Side-chain replacements in a nanobody against a NifU domain protein

The target was the NIF system FeS cluster assembly NifU N-terminal domain-containing protein from unclassified Candidatus Dependentiae.

Target sequence: MVHDELLEHFKYPCNKKEIQNPDFAANSENPSCGDKISIQGIISGDKIVEIGFGGSGCVISQSTASILTEYCKNKTIDELLNINKDNILSLIKLDLGPNRLKCALLCLQVLHEALINFSNKKNK

Starting nanobody, numbered sequentially along the chain: QVQLVESGGGLVQPGRSLRLSCAASGYTIDPYESAWYRQAPGKQRELVASIDFDGSTNYADSVKGRFTISRDNGKNTVYLQMNSLKPEDTAVYYCNVNGGKYWGQGTQVTVSS

Structure prediction before any mutation:
């Protein structure tokens, strides 16, 4: 049920692709286990209109990135910068202990970094 | 725009208490580690306390048992409760979020008779 949905996103991810000439981009890895996530996308006005992710890692890190990037479509930067741990757990429909939650939060960290960097460039 | 604003510093007598606050805006601090650092004149900046997303804390030996880091995710705010203050705690205290990525401007704490 819930576990099967994560496995489906792992096997058939949404948005695992490169974005040409992105407005925002970032990448990071979890030094404990070597999970790697990149996120990039296009903004029109204040909304995400295209988004993609890349990288490698465990089922949780990759599946969460697939689910999160699909959620990001047509959301505002401000909405996305306020996504917290409980929002991620609700999106993946799974309770996680601290170690596995760290895996799920990697893509959120990358998304936040990318959007903050975009906002900083826009203000310069 | 990400901003961290420290408050609660001041001049106090030894043995007294202060509570520092660090209010964050621009994004949620909830999924990240938060920390307090301090820097005395002519000294290197040092970690005082940290709190990770899961509530795990870490403290410098010099403040263990006297200082407590906490946070309120609903208010997007990190706190440092400083009890039994000593003159050697005199420093500018800085809030830090997301592993050193975002810093506040600092708040002065002075402990003197």
């Amino acid at each position: 049920m819930v576990h099967d949905e994560l496995l489906e996103h792992f096997k058939y991810p949404c948005n695992k692709k490169e974005i040409q000439n992105p407005d925002f981009a970032a990448n990071s890895e979890n030094p404990s286990c070597g999970d790697k996530i990149s996120i990039q996308g296009i903004i029109s006005g204040d909304k995400i209109v295209e988004i993609g992710f890349g990288g490698s890692g465990c089922v949780i890190s990759q599946s969460t990135a697939s689910i999160l990037t699909e959620y990001c479509k047509n959301k505002t930067i401000d909405e996305l910068l306020n996504i917290n741990k409980d929002n991620i757990l609700s999106l993946i429909k799974l309770d996680l202990g601290p170690n596995r939650l760290k895996c799920a939060l990697l893509c959120l960290q990358v998304l936040h970094e990318a959007l903050i960097n975009f906002s900083n460039k826009k203000n310069k | 725009q990400v901003q961290l604003v420290e408050s609660g510093g001041g001049l106090v007598q030894p043995g007294r208490s202060l509570r520092l606050s660090c209010a964050a805006s621009g994004y949620t601090i909830d999924p990240y580690e938060s920390a307090w650092y301090r820097q005395a004149p002519g000294k290197q900046r040092e970690l005082v306390a940290s709190i990770d997303f899961d509530g795990s804390t870490n403290y410098a030996d010099s403040v263990k048992g006297r200082f407590t880091i906490s946070r309120d995710n609903g208010k997007n705010t990190v706190y440092l409760q400083m009890n039994s203050l000593k003159p050697e705690d005199t420093a500018v205290y800085y809030c830090n979020v997301n592993g050193g990525k975002y810093w506040g401007q600092g708040t002065q704490v002075t402990v003197s008779s």

All structures and binding outcomes here were computed predictions, and none was measured in the laboratory.

The first variant combined T28D and F53Y. In CDR1, T28 lay against target N82 and N84 and shared a backbone hydrogen bond with target L81; in CDR2, F53 rested on target K85, L101, K102 and L105. Introduced into the starting design, which served as the reference until bettered, the pair produced a large loss in predicted binding. No reliable pose emerged. Added polarity may have been costly at either site.

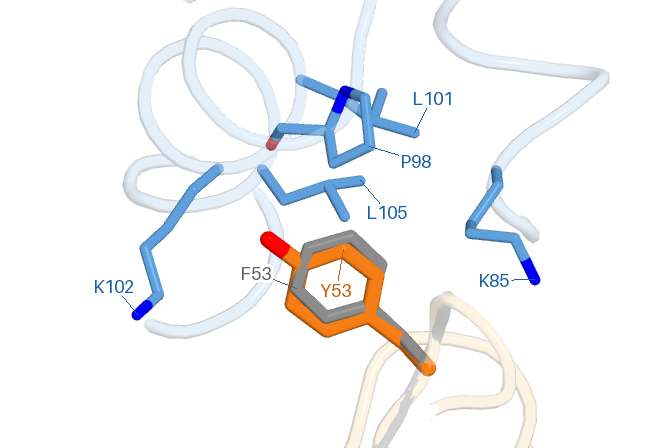
F53Y overlaid on the reference pose by target K85, L101, K102 and L105, with the old side chain gray, the new orange and target residues blue. Here and below, any dashes link polar atoms that lie close in one sampled model; the description keeps to bonds found in a majority of the models.

Next came D54N, which neutralized a CDR2 aspartate touching target P98. It hurt predicted binding badly. The nanobody could not be placed with confidence. The charge may have mattered, although the proline contact did not explain why.

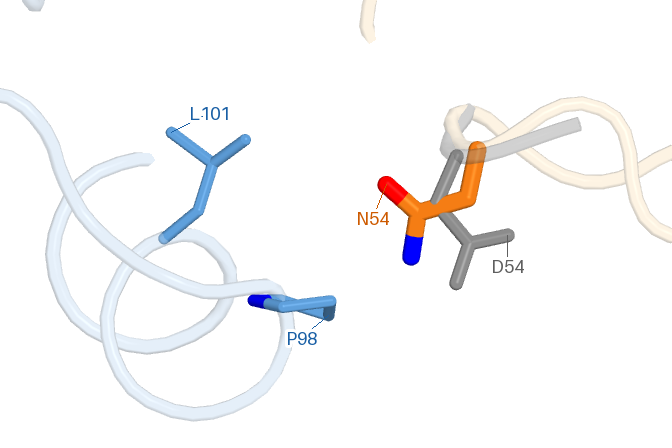
D54N beside target P98 and L101.

Y27L replaced a CDR1 ring lying on target L81 and I116. The prediction was essentially unaltered binding. Leucine kept target I116 and traded L81 for H112, suggesting that another hydrophobic group could serve here. The reference retained tyrosine.

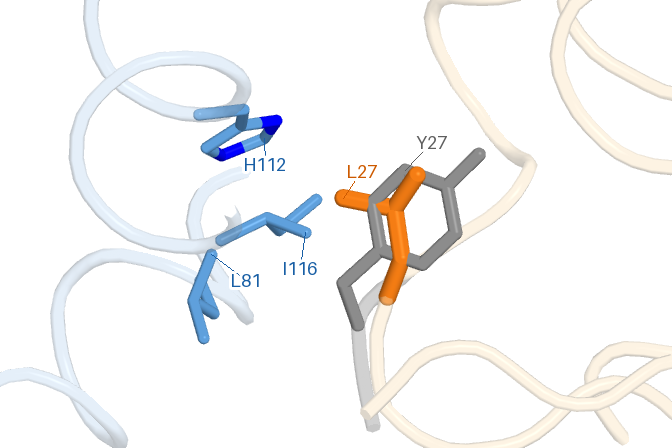
Y27L with target L81, H112 and I116.

Y27R and Y102F changed that same tyrosine and one in CDR3, both touching target I116. This variant was modelled as a severely compromised binder, with no dependable pose. A charged arginine against hydrophobic residues was a plausible cause, but neither replacement was tested alone.

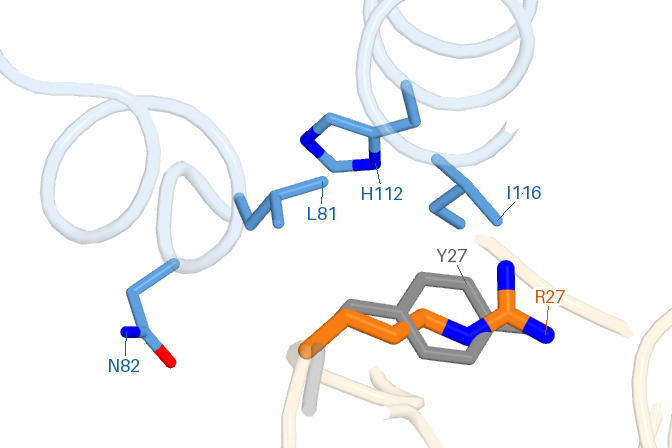
Y27R near target L81, H112 and I116.

Y32W and Y102L followed. In CDR1, Y32 touched target Q109 and hydrogen-bonded to target H112, while Y102 lay on target I116. Together the replacements produced a gain in predicted binding and entered the reference. Tryptophan preserved the old contacts and reached target L108, whereas leucine only grazed target I116 and N120. Binder D52 gained a salt bridge to target K102. Target K85 now met binder P31, giving up its packing with binder D30 and F53 and its salt bridge to D30. With so much shifting, neither replacement could take sole credit.

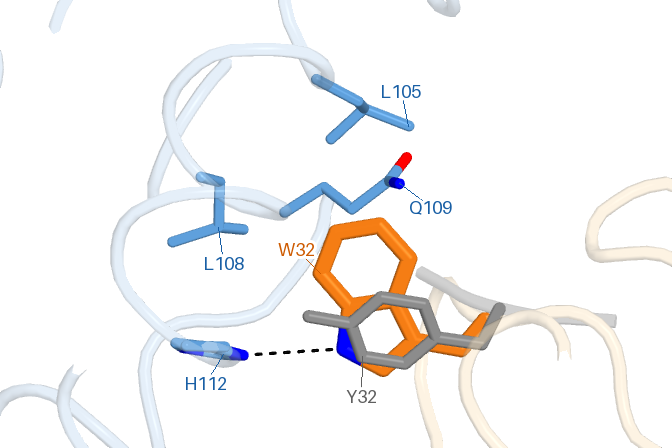
Y32W with target L105, L108, Q109 and H112.

Consider K101R with L102E, both in CDR3, where K101 formed a salt bridge with target E113 and L102 skimmed target I116 and N120. The pair hurt predicted binding. Arginine lost the bridge and merely brushed target N117, while glutamate stayed as peripheral as leucine. The missing charge pair probably contributed.

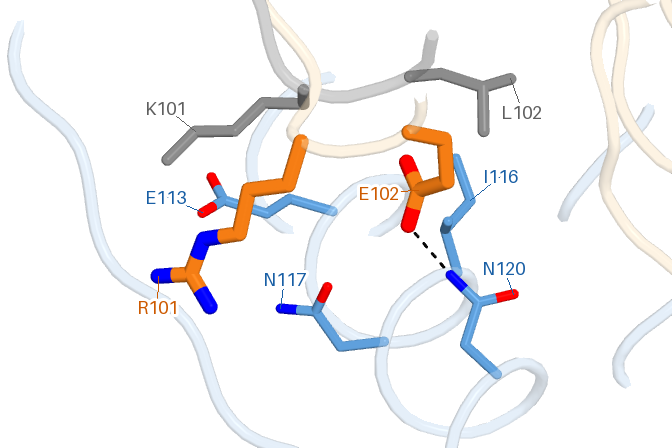
K101R and L102E near target E113, I116, N117 and N120.

W32H shrank the ring on target L108, Q109 and H112, and G99K altered a CDR3 residue with no persistent target contact. The prediction was improved binding, and this variant became the reference. Histidine released target L108 but held Q109 and the hydrogen bond to H112. Binder D30 recovered its packing, backbone hydrogen bond and salt bridge with target K85, while binder P31 and D52 lost their recently acquired contacts. The smaller ring may have let CDR1 settle better, though K99, still without a stable partner, could have acted through charge or loop shape.

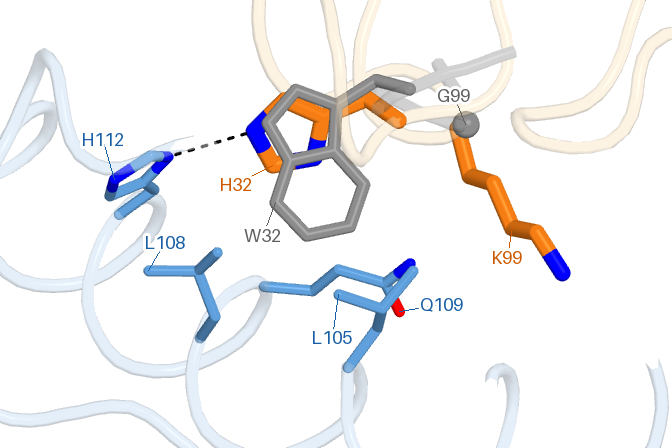
W32H and G99K with target L108, Q109 and H112.

Y27F removed the hydroxyl from a ring then touching target L81, H112 and I116. The variant behaved as an improved binder in the prediction and became the reference. Phenylalanine kept only target L81 and I116, whose hydrophobic surface presumably suited a wholly nonpolar ring. Leucine's earlier neutral result hinted that shape mattered too.

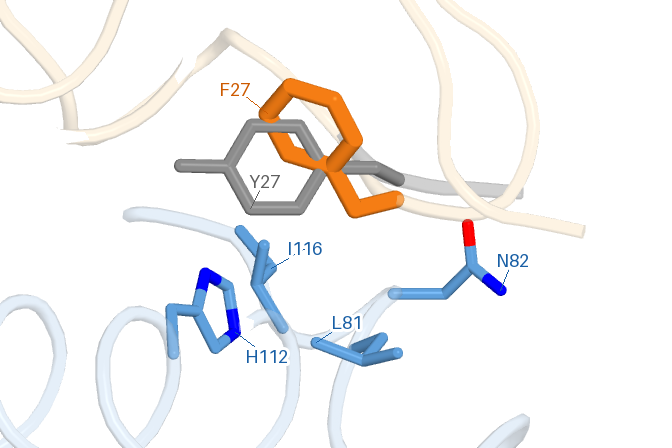
Y27F beside target L81, H112 and I116.

P31A was paired with L102Y. In CDR1, P31 sat on target L105 and L108, its backbone hydrogen-bonded to target Q109; binder L102 now rested on target I116. Introduced into the reference, these replacements produced a loss in predicted binding. Tyrosine kept target I116, but alanine lost target L108. Although binder T28 gained a hydrogen bond to target N82, D30 lost its salt bridge and a hydrogen bond to target K85. Proline's rigidity may have held its neighbor in place.

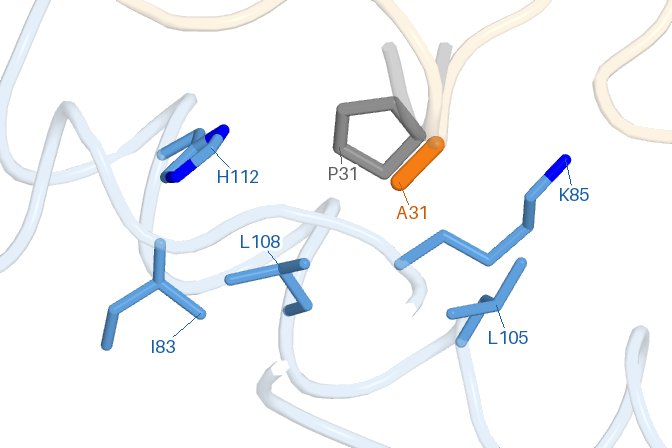
P31A near target K85, L105 and L108.

Take F27G with D30Y. These removed the ring on target L81 and I116 and the aspartate that touched target N84 and bonded to target K85. They hurt predicted binding severely, leaving no trustworthy pose. Losing hydrophobic packing and a salt bridge together was probably too much.

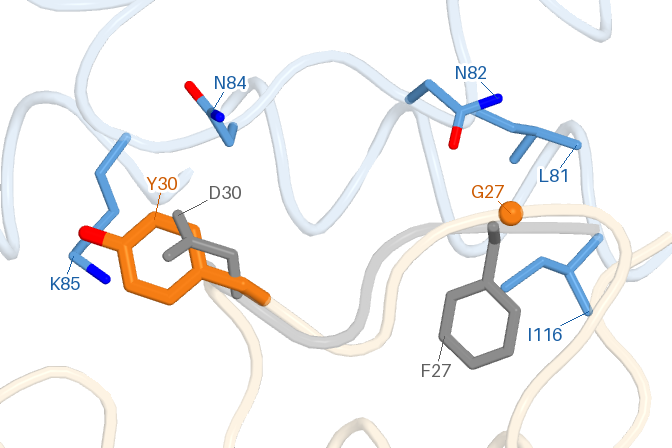
F27G and D30Y overlaid on the reference pose, with target L81, N84, K85 and I116.

P31T and H32S replaced the proline on target L105 and L108 and the histidine on target Q109 and H112. The prediction was greatly impaired binding. Threonine left target L105 for N84 and K85, and serine, probably too short, lost target H112 and scarcely reached Q109. The D30 salt bridge disappeared again, and new contacts from binder V2 and N98 evidently did not compensate.

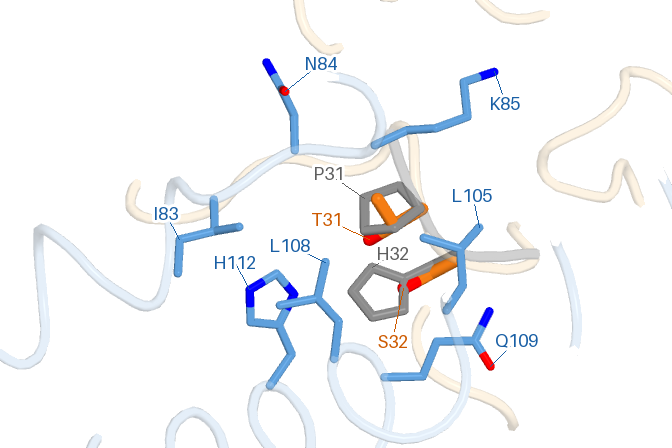
P31T and H32S with target K85, L105, L108, Q109 and H112.

G26S added a small side chain where CDR1 only grazed target L81. The variant was predicted to bind about as well as the reference and was not kept. Serine remained equally marginal, which likely explained the tolerance.

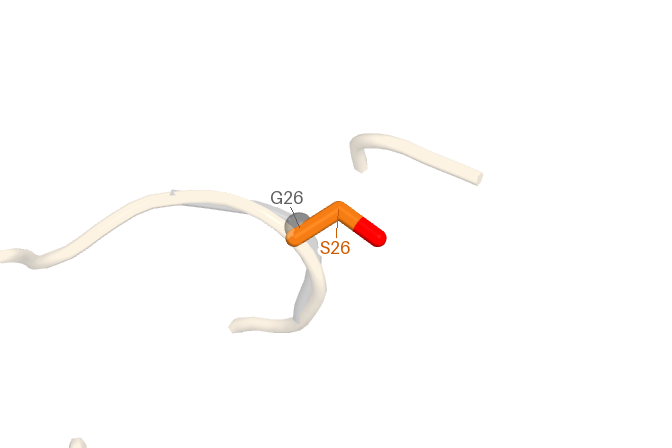
G26S, with no target residue close enough to draw.

D30Y returned with L102I, changing the partner of target N84 and K85 and the leucine on target I116. The pair produced a large loss in predicted binding. Isoleucine maintained its contact. Tyrosine lay against target N84, K85 and L105 without the salt bridge or hydrogen bonds, and binder F53 slipped off target K85. Bulk seemed a poor substitute for those polar bonds.

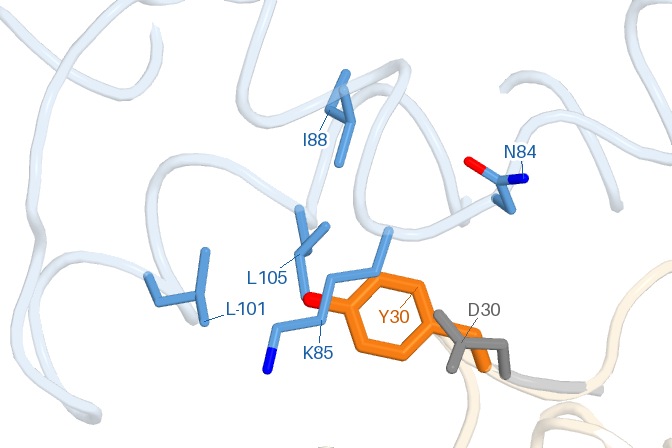
D30Y beside target N84, K85 and L105.

Now consider P31R with F53L. Binder P31 touched target L105 and L108, and F53 covered target K85, L101, K102 and L105. The replacements hurt predicted binding greatly, and no convincing arrangement emerged. A charge beside the target leucines, loss of the broad ring, or both could have been responsible.

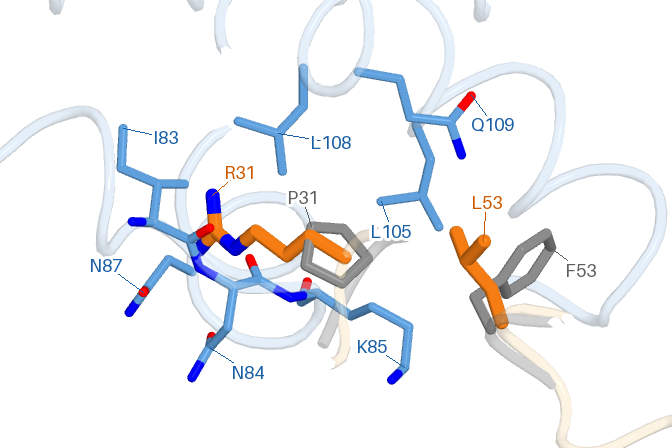
P31R and F53L overlaid on the reference pose, with target K85, L105 and L108.

D30N neutralized the partner of target K85, while N98E put an acid where CDR3 lightly touched target Q109 and E113. The prediction was sharply impaired binding. Asparagine only brushed target N84, and glutamate only target Q109. Since asparagine is close to aspartate in size, the lost charge was a likely cause, though repulsion between binder E98 and target E113 was also possible.

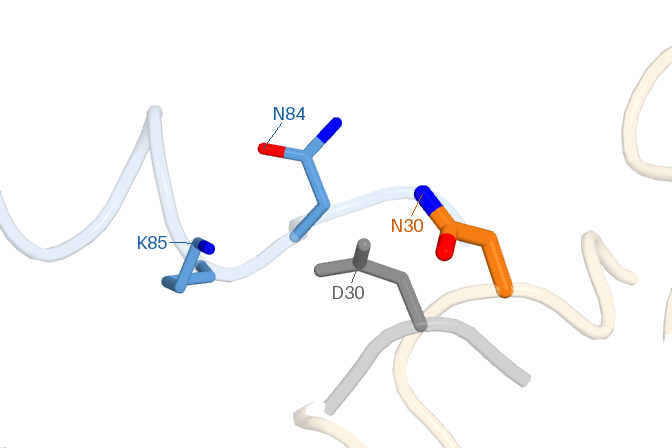
D30N with target N84 and K85.

T28S and D30I changed the threonine along target L81, N82 and N84 and the aspartate bonded to target K85. The variant was modelled as a much poorer binder. Serine kept the backbone bond but lost target N84. Isoleucine touched target N84 and K85 without polar bonds, and binder F53 lost its contact with that lysine. The missing aspartate again seemed the likelier cause.

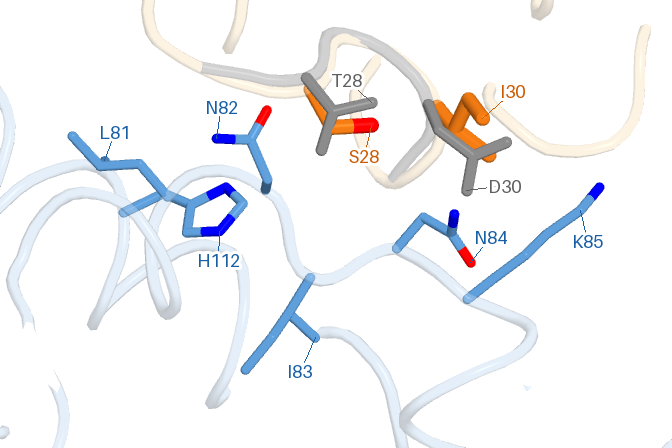
T28S and D30I near target L81, N82, N84 and K85.

The best design carried Y27F, Y32H, G99K and Y102L. It had a confidently modelled interface and was predicted to bind far better than the start.

Final sequence: QVQLVESGGGLVQPGRSLRLSCAASGFTIDPHESAWYRQAPGKQRELVASIDFDGSTNYADSVKGRFTISRDNGKNTVYLQMNSLKPEDTAVYYCNVNKGKLWGQGTQVTVSS

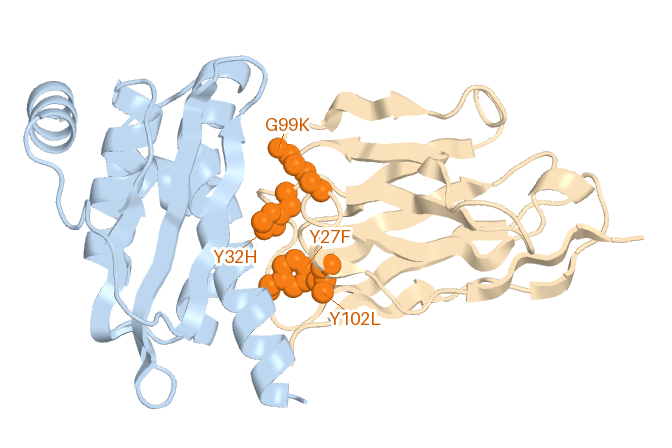
The final complex, with the target pale blue, the binder pale orange and side chains differing from the start as orange spheres.

Overall, the predictions favored a binder anchored by CDR1: a nonpolar ring at 27 on target L81 and I116, T28 backbone-bonded to target L81, aspartate at 30 paired with target K85, proline at 31 on target L105 and L108, and a hydrogen-bonding ring at 32 reaching target H112. Beyond that loop, they favored retaining binder D54, with F53 on target L101 and L105, K101 opposite target E113, and leucine at 102 against target I116.

The predictions disfavored removing the acid at binder position 30 or 54, replacing P31 or F53, shrinking 27 to glycine or 32 to serine, and placing charges against the hydrophobic patches. Most of those cautions came from paired replacements, so the share owed to each position remained an inference.